# Editing a minibinder against a bacterial carbonate dehydratase

Target sequence: MIHTNHAGQAPKIDQTAYVHPSAVVIGNVEIGANVYVGPNAVIRADEPNVNGHADAIVIESEVNVQDGVIIHALGGSTVRIGKGASLAHGCVVHGPCEVGEKCFIGFKSVVFNATLGSGVVILHQALVDGVTLPSALHVPSMTAVHNNEDILKLLPASEELTAFATKVRNVNLFLAEAS

Starting binder: GRITQADIDALVPRSPQTEQDLRATRSFYELSEINLAQGDLKHADQAYQIMEENYQRFLEDQRALDRQ

A model of the two together, with the target as the first chain:
């Protein structure tokens, strides 16, 4: 379901993107080429800034937004999801956020008030809150990253994790094209 | 002397292990730069030390490949 928000802002969706009929996209949302938006996803840009308008949620090309993902932002803040990122089942990305290219955000993980470098792999039920992560790090399942000390303990994503993330991206690129 | 972005960019890994060493080197160099830009000298230094350890590990692991 594609809806205008209270301020009259409507989503702008590239005609090559696939948005499942059960997904809800509201307000100042830009969806790029070859994006896949799965069942029951919610992408909602409607919280007003000081001027009464929602700042943009931008989904770059080749991103996949899987089942039940929620993307929202605090009023006055933005969300940008970089090319080829995967937002896996049920995760939450809540602005202000920048998610780098080809990141993977795992099942039911929460990313809030964060900037992620390219190729970051966040596994399942993790929390990334209030930090800037450099490229290519791995946040393990059930890990909370709140500060620099937490970041310093992380390791880079292994070759196996990177291959897994690539497989997820490629399958969802196929689904966007085939749907 | 201090390891630079150019030094890191010149590394060419030849095994899964040295690929991992290089990934860590790049990530923690980037973290050092992030913290430096934010004025957090303590965490910039800690990130640089982790980067340097991985840089040296890369060199050691590559040399081990050459001896085989």
């Amino acid at each position: 379901m594609i809806h205008t928000n209270h301020a009259g802002q409507a989503p702008k969706i590239d005609q090559t993107a696939y948005v499942h009929p059960s997904a809800v996209v509201i307000g100042n949302v830009e969806i790029g080429a070859n994006v896949y938006v799965g069942p029951n996803a919610v992408i909602r840009a409607d919280e007003p800034n000081v001027n009464g308008h929602a700042d943009a949620i931008v989904i770059e090309s080749e991103v996949n937004v899987q089942d039940g993902v929620i993307i929202h932002a605090l009023g006055g803040s933005t969300v940008r999801i970089g090319k080829g990122a995967s937002l896996a089942h049920g995760c939450v990305v809540h602005g202000p956020c920048e998610v780098g290219e080809k990141c993977f955000i795992g099942f039911k993980s929460v990313v809030f008030n964060a900037t992620l470098g390219s190729g970051v792999v966040i596994l399942h039920q993790a929390l990334v809150d209030g930090v800037t992560l450099p490229s290519a790090l791995h946040v393990p399942s059930m890990t909370a990253v709140h500060n620099n000390e937490d970041i310093l303990k992380l390791l880079p994503a292994s070759e196996e994790l990177t291959a897994f993330a690539t497989k997820v991206r490629n399958v969802n690129l196929f689904l966007a094209e085939a749907s | 002397g201090r390891i630079t972005q150019a030094d890191i960019d010149a590394l060419v890994p030849r095994s899964p292990q040295t690929e991992q060493d290089l990934r860590a080197t790049r990530s923690f160099y980037e973290l050092s730069e992030i913290n430096l830009a934010q004025g957090d000298l303590k965490h910039a230094d800690q990130a640089y030390q982790i980067m340097e350890e991985n840089y040296q590990r890369f060199l050691e692991d590559q040399r081990a490949l050459d001896r085989q």

All structures and outcomes here come from computation, and none has been measured at the bench.

## I34V and Q46W

Combining I34V and Q46W gives a mutant that ranks far worse than the starting binder. Originally, I34 in helix 2 rests against target T132 and P134, while Q46 in helix 3 touches target L152. The mutant cannot be placed reliably on the target. Valine may fall short or tryptophan may crowd its neighbors, but the effects can't be separated.

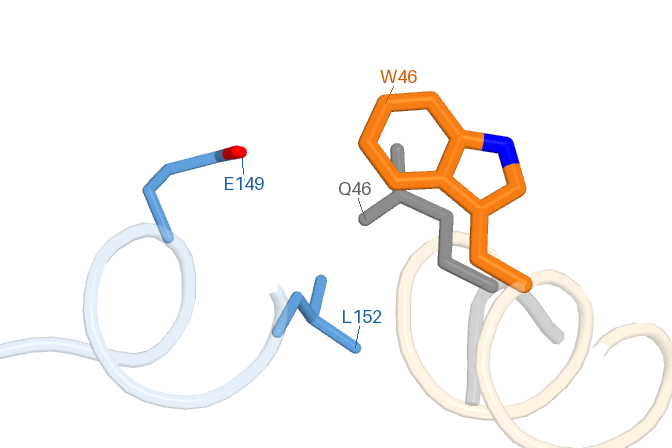
Q46W beside target E149 and L152, with the old side chain gray, the new one orange and target residues blue. In every panel, a dashed line is a polar contact in that particular model; a bond that most other predictions lack is treated as absent in the text.

## A24Y

A24Y, in helix 2, ranks far worse. Alanine sits against target P156. Tyrosine keeps that contact and reaches target L155, but binder F28 loses touch with target L137. A large ring may be hard to fit where a methyl group sufficed.

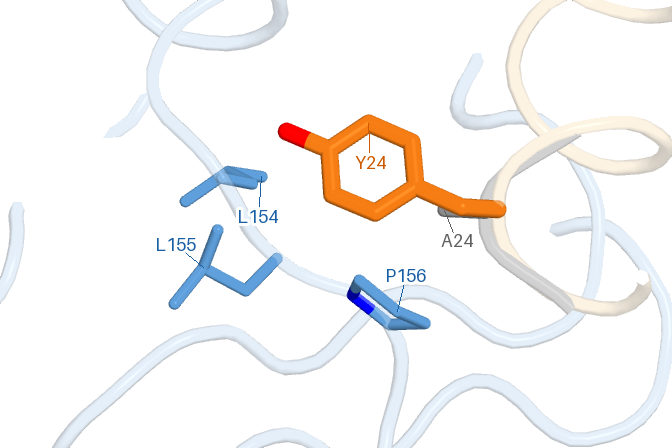
A24Y with target L154, L155 and P156.

## E19R

With E19R, the design ranks better and becomes the incumbent. The glutamate in helix 2 has no consistent partner on the target, whereas arginine forms a salt bridge with target E159. Putting a positive charge near that acid is a plausible source of the gain.

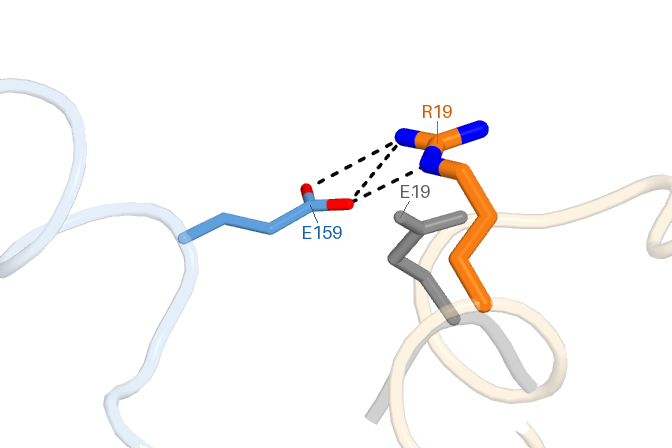
E19R and target E159.

## S27G and H43L

The S27G and H43L mutant ranks far worse, and its binding position is uncertain. In the incumbent, S27 in helix 2 hydrogen-bonds to the backbone of target S135 and touches L137. Binder H43, in helix 3, lies against target N148 and L152 and hydrogen-bonds to E149. Neither replacement side chain can hydrogen-bond, and glycine also tends to loosen a helix, so either edit could be responsible.

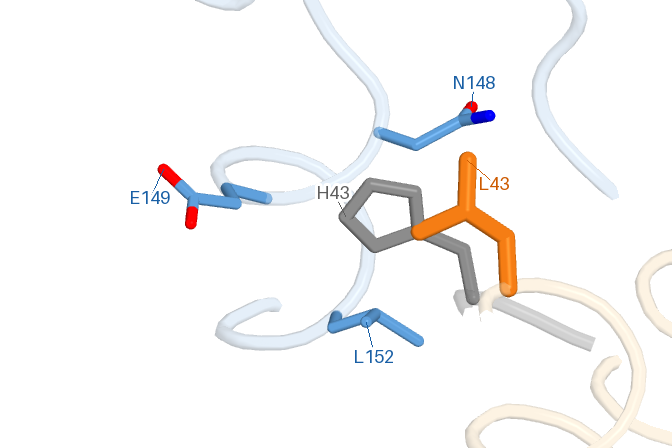
H43L near target N148, E149 and L152.

## F28M and H43W

Together, F28M and H43W rank worse. Methionine at 28, in helix 2, touches target L137 as phenylalanine did. Tryptophan at 43 covers target N148, E149 and L152 but lacks histidine's hydrogen bond to E149.

Elsewhere, binder L31 gains contact with target L152, while binder Q46 loses it and binder D40 drops its hydrogen bond to target N148. The lost polar contacts may outweigh the added packing, though neither edit is tested alone.

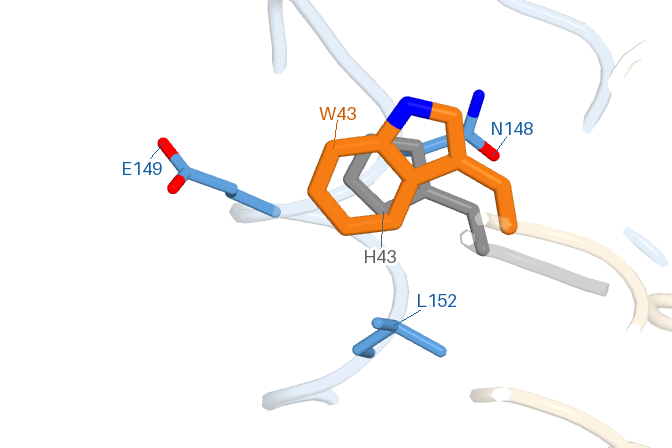
H43W alongside target N148, E149 and L152.

## N35Q and I50F

Pairing N35Q with I50F also ranks worse. Both positions keep their partners: glutamine in helix 2 still hydrogen-bonds to target N148, and phenylalanine in helix 3 still meets target L152.

The surroundings shift, however. Binder Q20, F28 and Q46 pick up target P156, I151 and N148, respectively, while binder L31, I34 and D40 lose target I151, P134 and N148. The larger side chains may disturb the fit, but this exchange of contacts gives no clear explanation.

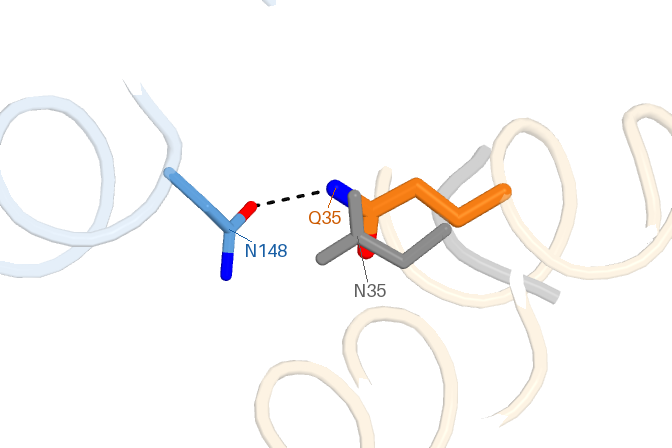
N35Q next to target N148.

## A24Y with R19 present

On the incumbent carrying R19, A24Y again ranks far worse. Tyrosine once more adds target L155 to alanine's contact with P156, but this time nothing is lost elsewhere. The earlier loss at binder F28 therefore can't be the whole story. Excess bulk fits both results, although the contacts don't demonstrate it.

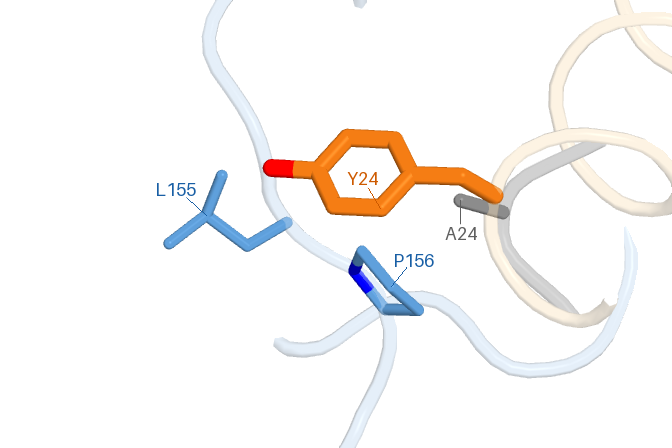
A24Y beside target L155 and P156.

## Q46I

Q46I alone ranks worse. Isoleucine keeps glutamine's contact with target L152, but binder I50, a turn along helix 3, loses its own. A hydrophobic residue looks like a natural partner for leucine, yet its branched shape may keep the neighbor from settling in.

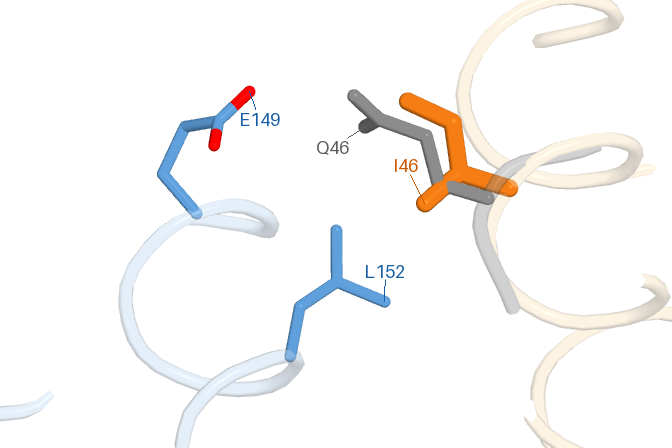
Q46I with target E149 and L152.

## L31F and N35L

The mutant carrying L31F and N35L, both in helix 2, ranks better and takes over as the incumbent. L31 touched target P134 and I151, and F31 extends that reach to N148 and L152. L35 trades asparagine's hydrogen bond to target N148 for a packing contact, while binder H43 no longer rests against N148.

The aromatic ring probably fills this largely nonpolar patch more completely, with leucine covering its edge. The credit belongs to the pair, since neither edit is isolated.

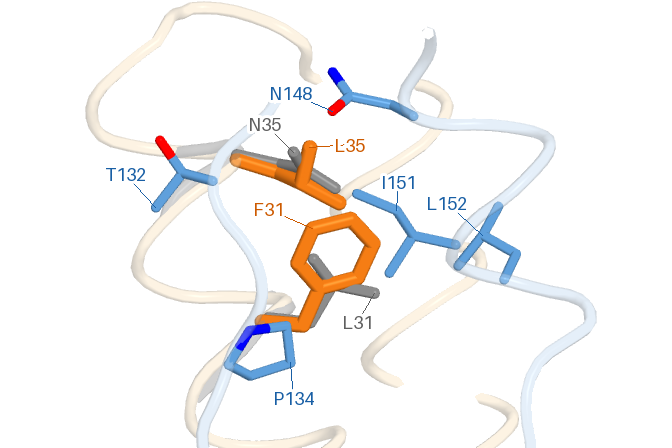
L31F and N35L among target T132, P134, N148, I151 and L152.

## E30N

Changing helix 2 with E30N ranks worse. Glutamate lies against target P134 and S135 and hydrogen-bonds to both the backbone and side chain of S135. Asparagine retains only the P134 contact and the backbone bond. Being shorter and neutral, it seems less able to engage the whole serine.

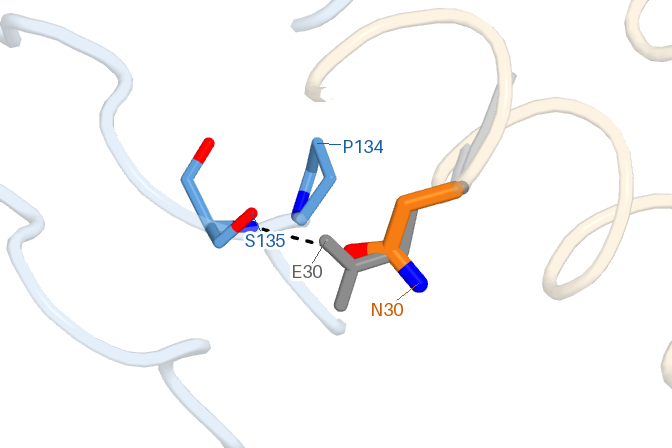
E30N at target P134 and S135.

## R19E

The reversal R19E ranks about the same, so the incumbent keeps R19. The salt bridge to target E159 disappears, and glutamate finds no lasting partner. This tempers the earlier result: the bridge may matter less once F31 and L35 are present, or its benefit may always have been modest.

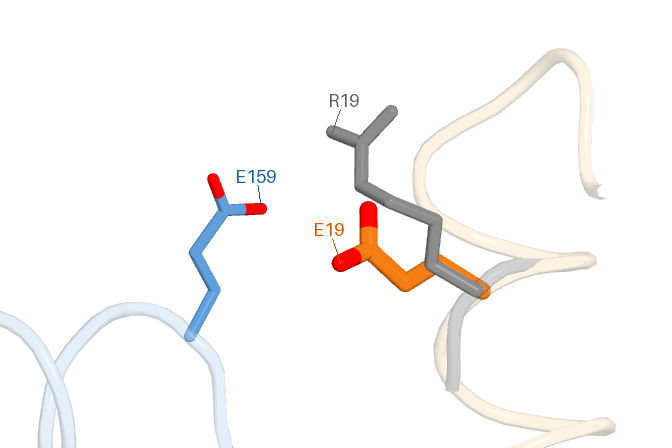
R19E and target E159.

## F28E

F28E ranks far worse. Phenylalanine lies against target L137 and L152 in the incumbent, and the mutant has no dependable placement. The likely cause is putting a charge between two leucines, where it would shed water without gaining a polar partner.

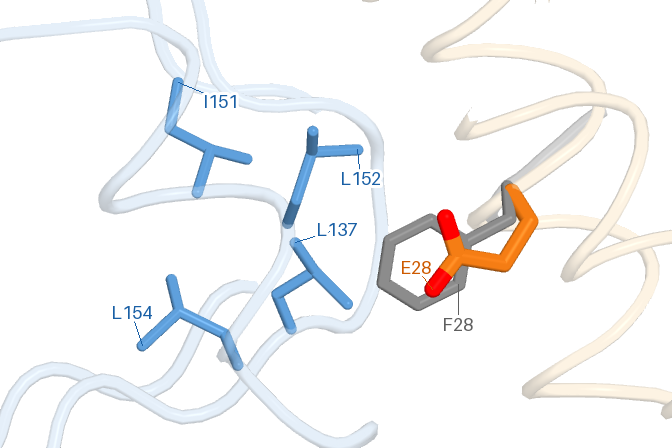
F28E near target L137, I151, L152 and L154, with the mutant superimposed on the incumbent's pose.

## Q20I and R23K

Q20I with R23K, both in helix 2, ranks about level with the incumbent, which stays. Binder Q20 hydrogen-bonded to the backbone of target P156, and R23 to target T162 and the backbone of A157.

The mutant docks differently: I20 touches target E98 and T115, while K23 touches and hydrogen-bonds to T115. The similar ranking thus describes another arrangement and doesn't show that these residues are interchangeable at the original site.

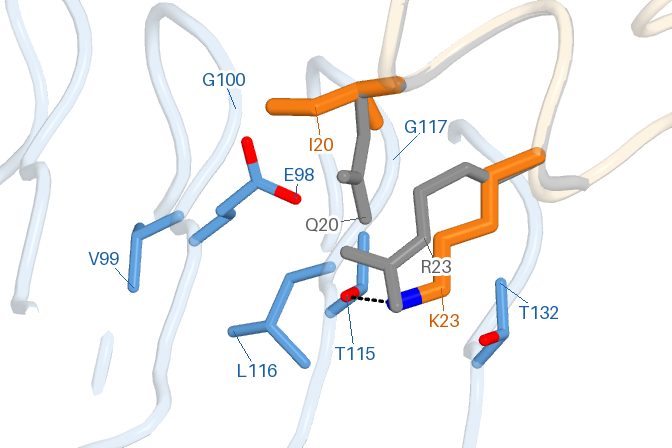
R23K and Q20I with target E98, V99, G100, T115, L116, G117 and T132, the old binder overlaid on the new pose.

## P16L and A47W

Introducing P16L and A47W ranks far worse and leaves the docking unresolved. In the incumbent, P16 in helix 2 only grazes target E159, and A47 in helix 3 only brushes target L152. Slight contact need not mean spare room. Tryptophan could disrupt the packing, or losing proline could alter the local backbone.

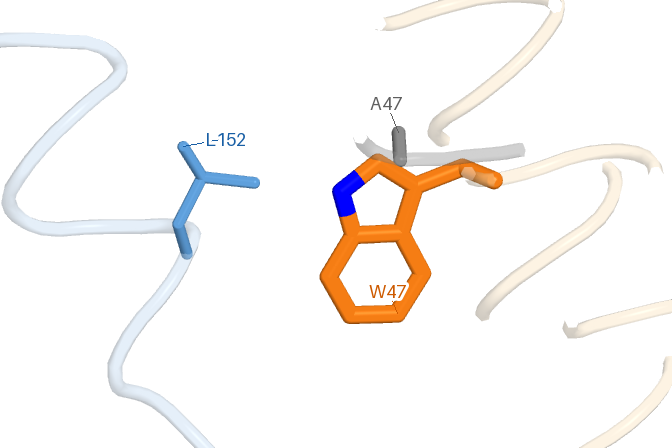
A47W near target L152.

## E30R and A47G

E30R plus A47G ranks far worse. Arginine keeps none of glutamate's hold on target P134 and S135, while glycine, like alanine, just skims target L152. Binder S27 also loses target L137, and binder I34 loses target T132 and P134.

Together with E30N, this suggests that glutamate particularly suits the S135 loop, although glycine may contribute by destabilizing helix 3.

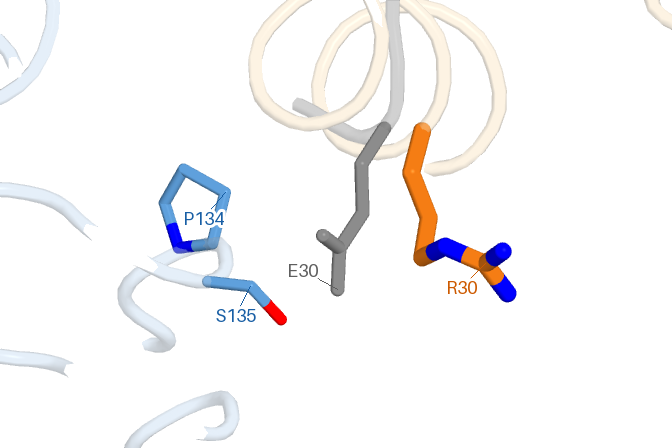
E30R beside target P134 and S135.

## The resulting binder

The best design overall carries E19R, L31F and N35L. It ranks far better than the start, and its interface is predicted with confidence.

Final sequence: GRITQADIDALVPRSPQTRQDLRATRSFYEFSEILLAQGDLKHADQAYQIMEENYQRFLEDQRALDRQ

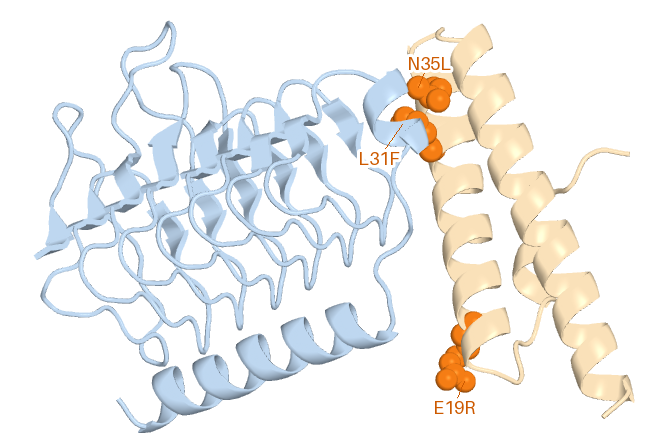
The whole final complex, with the target pale blue, the binder pale orange and side chains that differ from the start as orange spheres.

## What this target wants

The predictions favor a hydrophobic center on helix 2. Binder F28 and F31 cover target P134, L137, I151 and L152 between them, flanked by I34 against target T132 and P134, and L35 against target N148. From helix 3, binder H43, Q46 and I50 gather around target L152.

Around that center, the models favor polar side chains that reach specific partners. Binder S27 and E30 hydrogen-bond to target S135, binder Q20 and R23 to the P156–A157 backbone, and binder Q38 and D40 to target N148. The evidence is most direct for glutamate at 30. Arginine at 19 pairs with target E159, but appears optional in the final design.

For predicted binding, keep position 24 small, and avoid a negative charge at 28, asparagine at 30 and isoleucine at 46. Tryptophan at 43, 46 or 47 and glycine at 27 or 47 also deserve caution, though each was tested only alongside another edit.